Researcher: A histidine sits on a strand of the target, the energy transducer TonB from Nitrospira, offering both a ring to pack against and nitrogens for hydrogen bonds.

The target sequence is: MPSIRESIRLVNRPTPRAREAIVSRILHADYGWLAEMLFAKVEQSKRYPTFAKSRRWQGNVMLQAVIHEDGSISDITIVTPSGHSILDLDAVALLEQASPVQLKYPLGQSHVVVHIPIGYRLE

The starting minibinder, 66 residues long, is: ERRFYAFWKNEAMSPEERRELERLFYDFFRGGDDSEEARRVRRRLEELLEKYGGRFIFIEVEEPEQ

Here is the predicted structure of the unmutated complex.
Amino acid sequence: MPSIRESIRLVNRPTPRAREAIVSRILHADYGWLAEMLFAKVEQSKRYPTFAKSRRWQGNVMLQAVIHEDGSISDITIVTPSGHSILDLDAVALLEQASPVQLKYPLGQSHVVVHIPIGYRLE
Amino acid sequence: ERRFYAFWKNEAMSPEERRELERLFYDFFRGGDDSEEARRVRRRLEELLEKYGGRFIFIEVEEPEQ
């Protein structure tokens, strides 16, 4: 079996964009723990705002945020609003309340930018 | 140069849909003008986000220069 690093190094020299995708896949493996932590944190804290639930409002909010090496979350922005500001603001508050996260492993750099969709759906 | 990494919760999304989502996400953040192509990309991304909700996370990492 080839090592993860071997596939990046020299063996396959595709176009620059394809090479970036290969490096991406390896780094995804390294950050899977972070994604799982964020999924769990969101799931544990997520609530449906009472007013939005009574109005049967649904939607997805795409947030962007910066996670620092100390686990703090900053610069939370709404990239794509849900169509209902109460859902958008709830999503921002959810991520603010998740800060700081307890990082299981070092990030390997000073910060990472994450993009997190928060879905509000009624069953 | 910025790189985008997609990560998802288990089993909900096919490999083809994951690759499409990664391309759409990349194009969405590189573009940003109001062209017809940009609107098409945004609509398709919104469709996938609606179908799968909060089952994936994208992590953006700064490319090392040296």

Each mutant carries substitutions in the binder and is compared with the parent, the best design so far. What do the comparisons rest on?

Modeller: Every verdict on binding comes from assessing a predicted interface, so structures and outcomes alike are computed rather than measured.

Researcher: If arginine 3 to phenylalanine and glutamate 62 to lysine were the only differences from the parent, would binding remain the same?

Modeller: Yes, it is predicted to stay about the same. These positions lie on the binder's first and second strands. Neither design docks convincingly, so there are no reliable contacts to compare, and the start remains the parent.

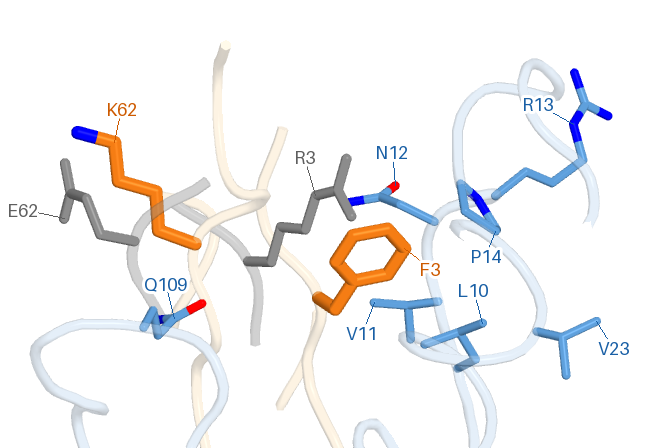
Arginine 3 to phenylalanine and glutamate 62 to lysine, with old side chains gray, new ones orange, and target residues including Arg13 and Gln109 blue. In every panel, a dashed line is a polar contact in that particular model; some don't hold up in repeat predictions, and the text doesn't count them.

Researcher: Categorise tyrosine 5 to lysine with phenylalanine 25 to valine: affinity-enhancing, affinity-reducing or affinity-neutral.

Modeller: Affinity-reducing, by prediction. The first strand and first helix each lose an aromatic ring, but with no dependable pose, contacts cannot explain the loss.

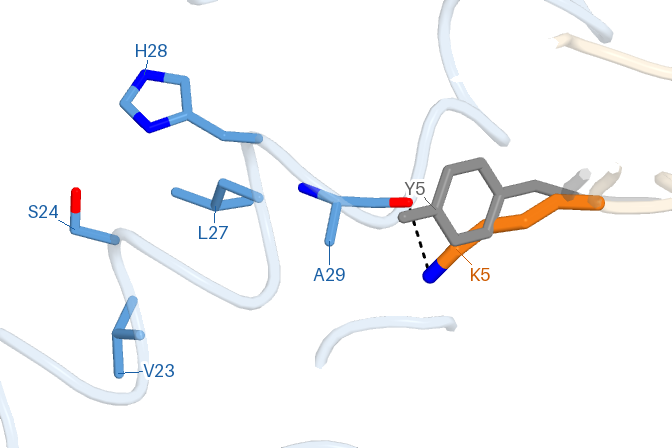
Tyrosine 5 to lysine, with target Leu27 and His28.

Researcher: Is tyrosine 26 to tryptophan a gain or a loss for binding?

Modeller: Seemingly neither; the prediction is a wash. A larger ring on the first helix leaves the binder's placement unresolved.

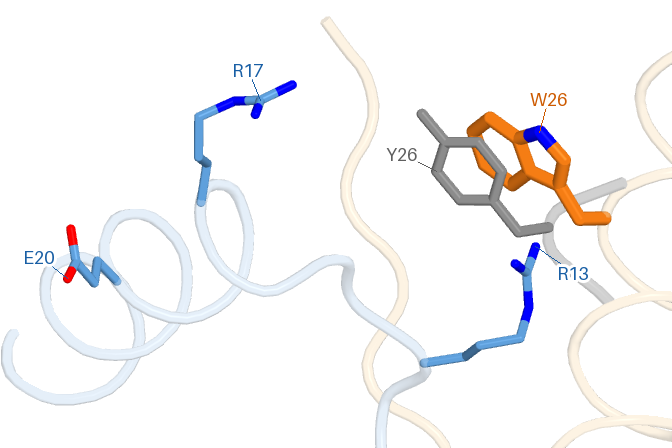
Tyrosine 26 to tryptophan, with target Arg13, Arg17 and Glu20.

Researcher: Does the mutant with glutamate 50 to aspartate and isoleucine 57 to phenylalanine bind more tightly than the parent?

Modeller: No, predicted binding is weaker. An acid on the second helix shortens and a side chain on the second strand grows. Docking stays uncertain, and either could be responsible.

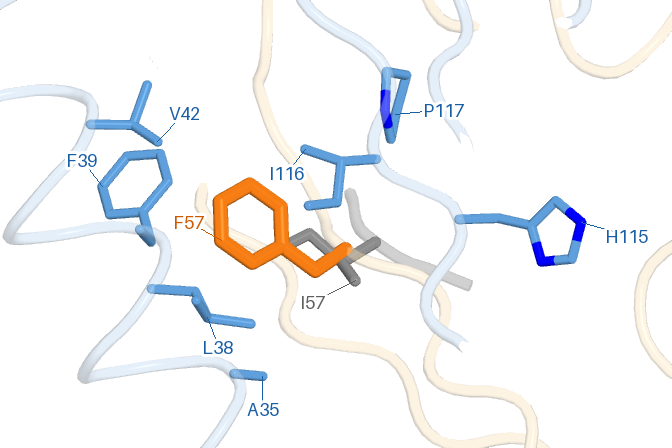
Isoleucine 57 to phenylalanine, with target Ala35, Leu38 and Phe39.

Researcher: With only phenylalanine 4 to methionine and arginine 55 to phenylalanine, would binding stay the same?

Modeller: Yes, roughly, as modelled. Removing a ring from the first strand and adding one to a loop yields no trustworthy pose.

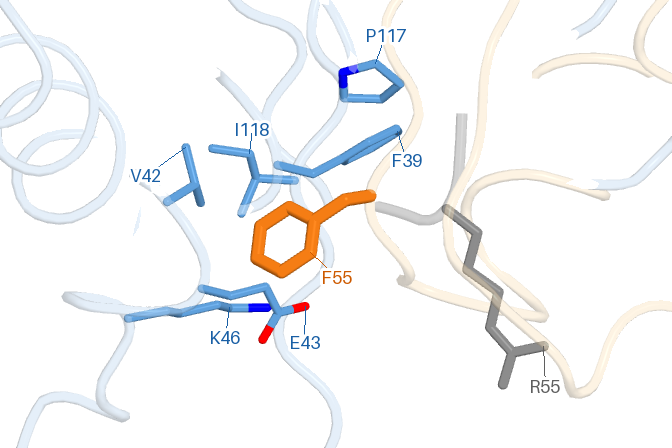
Arginine 55 to phenylalanine, with target Phe39, Glu43 and Lys46.

Researcher: How would you categorise valine 41 to arginine with valine 61 to alanine?

Modeller: As affinity-neutral in the predictions. The second helix gains a charge and the second strand loses bulk, without settling where the binder sits.

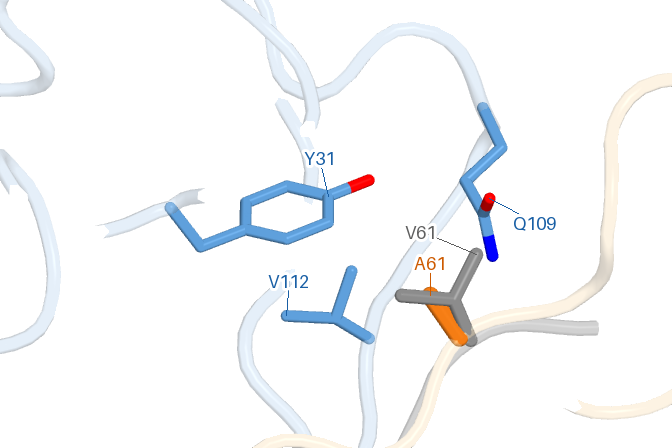
Valine 61 to alanine, with target Tyr31, Gln109 and Val112.

Researcher: Is tyrosine 5 to phenylalanine with glycine 53 to methionine a gain or a loss?

Modeller: Apparently neither, as computed. The first strand loses a hydroxyl and a loop gains a side chain, but contacts remain uncertain.

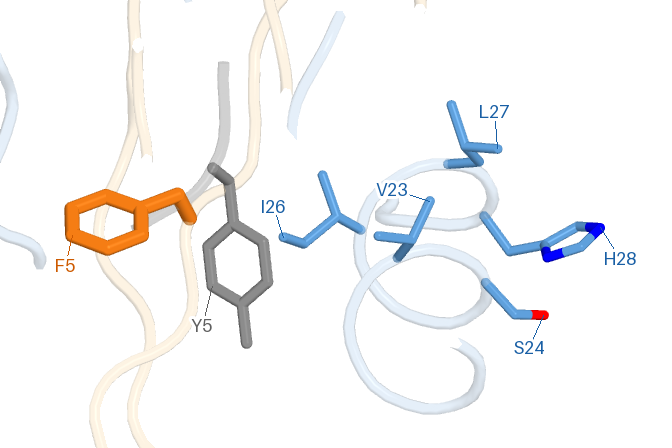
Tyrosine 5 to phenylalanine, with target Leu27 and His28.

Researcher: Does leucine 49 to phenylalanine with proline 64 to alanine tighten binding?

Modeller: No, predicted binding is essentially unchanged. These substitutions, in the second helix and the tail, leave the interface undefined.

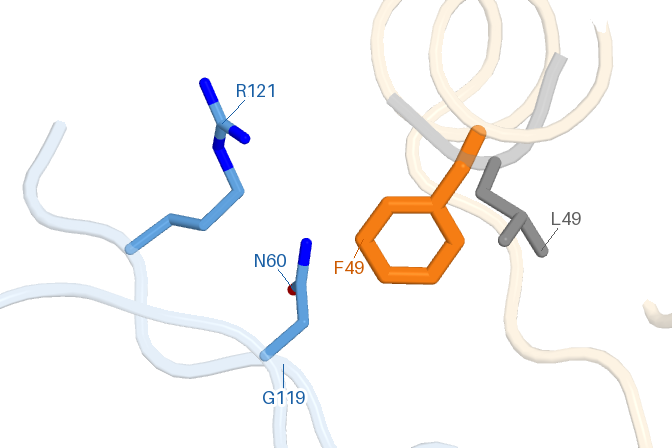
Leucine 49 to phenylalanine, with the parent overlaid on the mutant's pose near target Asn60 and Arg121.

Researcher: If phenylalanine 29 to histidine and isoleucine 57 to tryptophan were the only differences, would binding hold steady?

Modeller: No, it is expected to decrease. Both mutants with an aromatic residue at binder position 57 fare worse, which may mean bulk is unwelcome there. However, each carries another substitution and neither docks reliably.

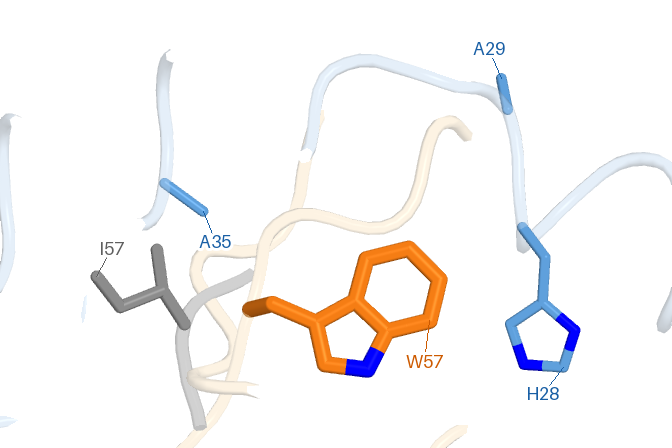
Isoleucine 57 to tryptophan, with the parent overlaid on the mutant's pose near target His28, Ala29 and Ala35.

Researcher: Categorise phenylalanine 29 to arginine by its effect on affinity.

Modeller: Neutral, as modelled. Exchanging a ring for a charge on the first helix leaves docking unresolved. The start is still the parent.

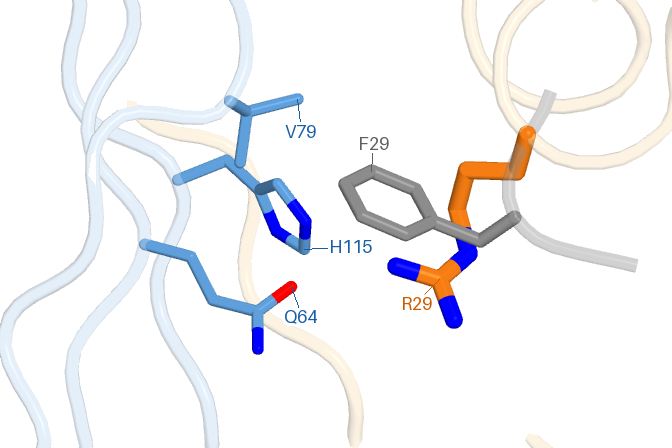
Phenylalanine 29 to arginine, with target Gln64, Val79 and His115.

Researcher: In your view, is phenylalanine 58 to valine a gain or a loss?

Modeller: A large predicted gain, and this mutant becomes the parent. The binder now takes a well-defined position. Its Val58, on the second strand, makes a backbone-to-backbone hydrogen bond with the target's His115 and rests against that residue. Valine branches close to the backbone and favors strands, so it plausibly lets the two strands pair where phenylalanine gets in the way.

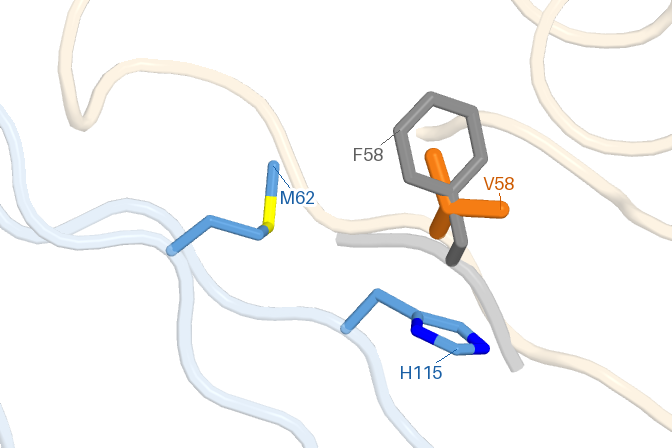
Phenylalanine 58 to valine, with target Met62 and His115.

Researcher: Does the mutant with tyrosine 5 to tryptophan and phenylalanine 25 to isoleucine bind more tightly than this parent?

Modeller: No, modelled binding is far weaker. In the parent, Tyr5 lies against target His28, and Phe25 against target Met62 and His115. The mutant no longer docks reliably. Both mutants that replace Phe25 lose ground, suggesting its ring matters, though both also alter position 5.

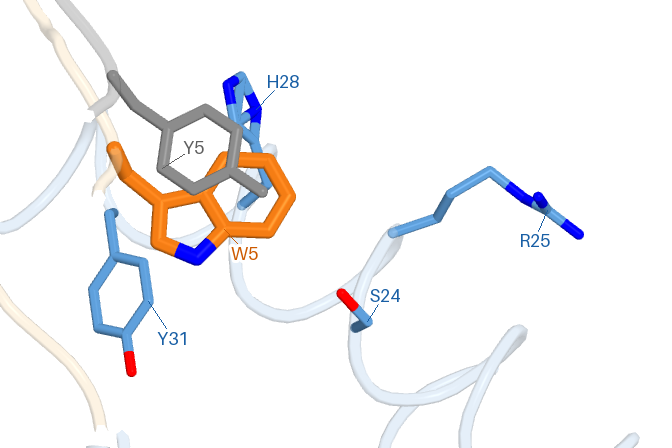
Tyrosine 5 to tryptophan, overlaid on the parent's pose near target His28 and Tyr31.

Researcher: Would binding remain the same with just phenylalanine 4 to glutamine and proline 64 to isoleucine?

Modeller: No, it is predicted to fall sharply, and the pose becomes uncertain. The parent's Phe4 presses on target His115, whereas Pro64 has no consistent partner. Losing the ring is the likelier cause, but it is not tested alone.

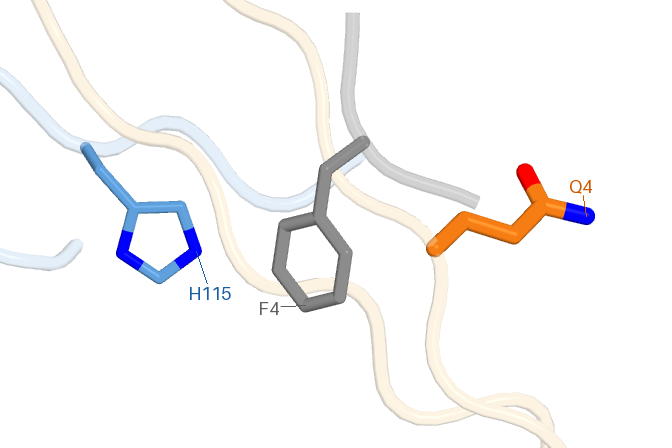
Phenylalanine 4 to glutamine, overlaid on the parent's pose near target His115.

Researcher: Categorise tryptophan 8 to phenylalanine with isoleucine 59 to valine: enhancing, reducing or neutral.

Modeller: Affinity-enhancing, by prediction, and both carry forward. Either ring at binder position 8 only grazes target Phe39. On the second strand, Val59 keeps isoleucine's contacts with target Tyr31 and Val112 but gives up Leu34. Smaller side chains may fit more comfortably, though the contacts do not explain the gain.

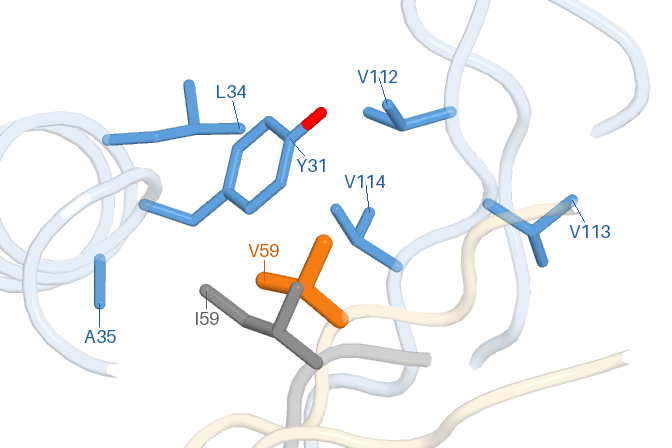
Isoleucine 59 to valine, with target Tyr31, Leu34 and Val112.

Researcher: Is valine 58 to leucine with glutamate 60 to tyrosine a gain or a loss?

Modeller: A large computed loss, with no dependable pose. In the parent, Val58 and Glu60 pair with the backbone of target His115 and Val113, respectively, and Glu60 also hydrogen-bonds to His115. Leucine favors strands less than valine, and tyrosine replaces a carboxylate with a bulky ring, so either might upset the pairing.

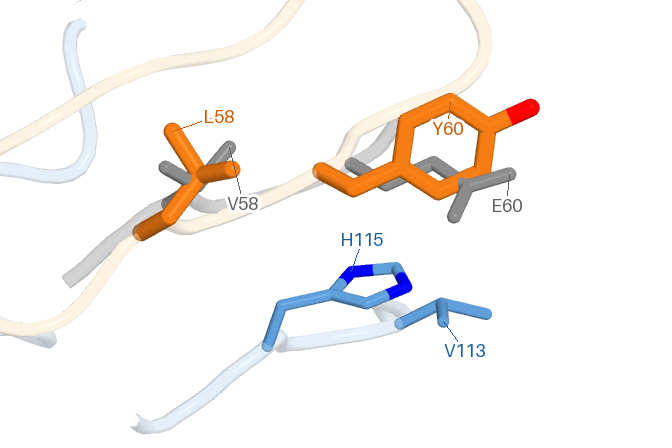
Valine 58 to leucine and glutamate 60 to tyrosine, with target Val113 and His115.

Researcher: Does phenylalanine 7 to tyrosine with glycine 53 to proline give tighter binding?

Modeller: No, binding is predicted to weaken. Binder Tyr7 keeps the packing against target Tyr31, Gly32 and Ala35, and adds a hydrogen bond to Tyr31's backbone. In the binder's loop, Gly53 brushes target Asn60 and Pro117, while Pro53 brushes Arg121 instead. Proline may strain the loop, or the hydroxyl may be costly to bury.

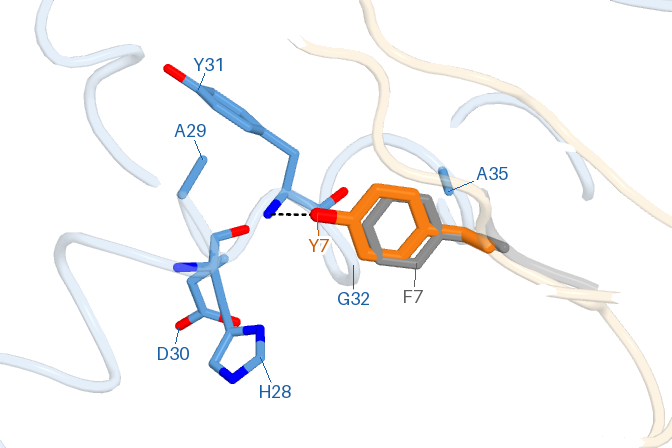
Phenylalanine 7 to tyrosine, with target Tyr31, Gly32 and Ala35.

Researcher: If glutamate 22 to arginine and glutamate 60 to arginine were the only differences, would binding be unchanged?

Modeller: No, it is expected to drop steeply, and docking becomes unreliable. Glu22, on the binder's first helix, has no lasting target contact, while Glu60 bonds to target Val113 and His115. Both mutants replacing Glu60 fare badly, which points to its carboxylate without isolating it.

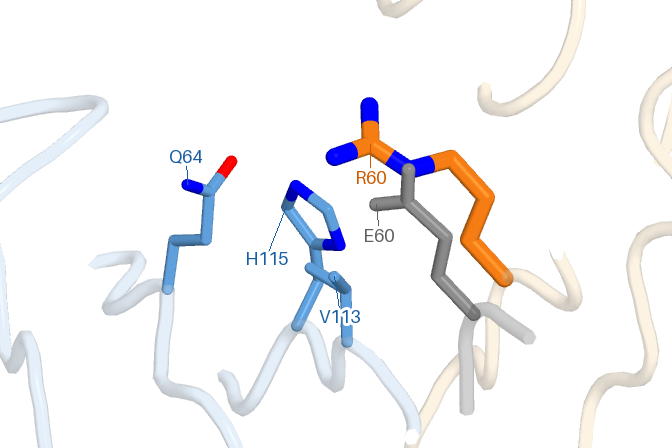
Glutamate 60 to arginine, with target Gln64, Val113 and His115.

Researcher: Which category fits leucine 24 to alanine with glutamate 50 to aspartate?

Modeller: Strongly affinity-enhancing, as predicted, and this becomes the parent. Position 24, on the first helix, has no regular target contact before or after, and either acid at 50 only skims target Asn60. The differences lie elsewhere: binder Leu45 gains target Met62, binder Leu49 gains target Thr80, and binder Phe56 leaves Met62.

The second helix may be settling differently against the target. Neither substitution earns the credit alone, and Asp50 also appears in an earlier losing mutant, alongside Phe57 on a different parent.

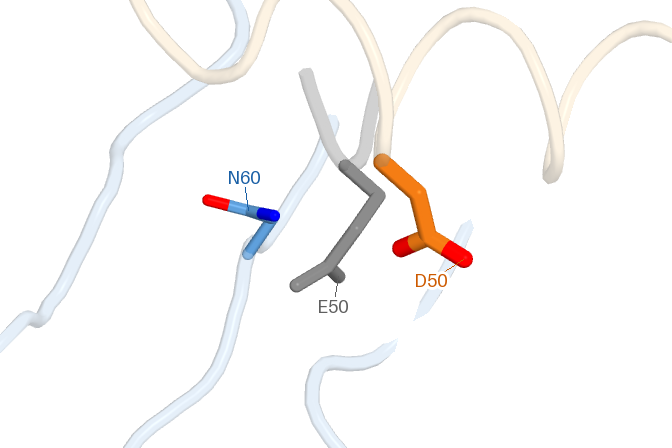
Glutamate 50 to aspartate, with target Asn60.

Researcher: Is valine 61 to glutamate a gain or a loss?

Modeller: A large predicted loss. The parent's Val61 nestles against target Tyr31, Gln109 and Val112, while Glu61 instead forms a salt bridge with target Arg25. Binder Phe7 trades target Gly32 and Ala35 for Ala29, binder Lys9 loses its salt bridge to target Glu43 and meets Glu36, and binder Leu49 picks up target Met62. The charge seems ill suited to a largely nonpolar patch, and may pull the binder out of place.

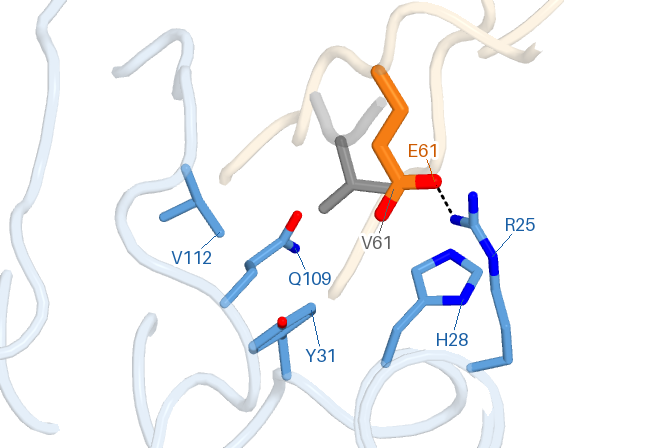
Valine 61 to glutamate, with target Arg25, Tyr31 and Val112.

Researcher: Which design is best overall?

Modeller: The one combining tryptophan 8 to phenylalanine, leucine 24 to alanine, glutamate 50 to aspartate, phenylalanine 58 to valine and isoleucine 59 to valine. Its interface is confidently modelled, and its predicted binding is far better than the start's.

Its sequence is: ERRFYAFFKNEAMSPEERRELERAFYDFFRGGDDSEEARRVRRRLEELLDKYGGRFIVVEVEEPEQ

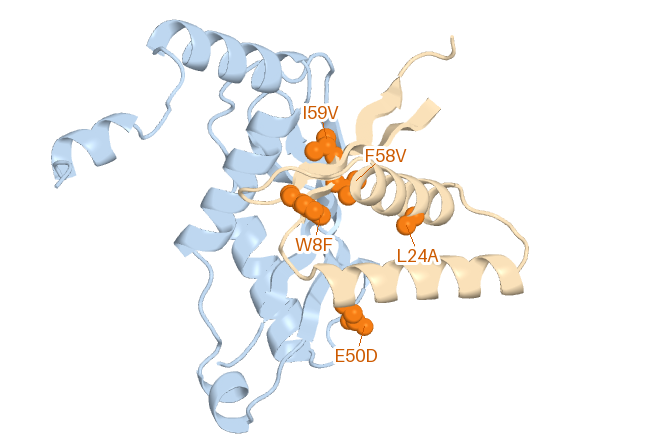
The whole final complex, with the target pale blue, the binder pale orange and side chains that differ from the start as orange spheres.

Researcher: What does this target want from a binder?

Modeller: The predictions favor a strand paired with target Val113 and His115, with compact valine at binder position 58 and, less certainly, glutamate at 60. The alternating positions suit branched nonpolar side chains: Ile57 against target Ala35, Leu38, Phe39 and Ile116, and Val59 and Val61 against target Tyr31 and Val112.

Around that strand, the binder's aromatic Phe4, Phe25 and Phe29 gather on target His115, Phe28 and Phe29 cover target Val79, and Phe7 lies on the target helix at Gly32. Binder Leu45 and Leu49 add nonpolar packing on target Met62 and Thr80, and binder Lys9 pairs its charge with target Glu43.

The predictions argue most directly against phenylalanine at 58 and glutamate at 61. Paired substitutions also caution against large rings at 57 and against replacing Phe4, Phe25 or Glu60. They favor preserving the strand pairing and its surrounding packing over adding a hydrogen bond or salt bridge.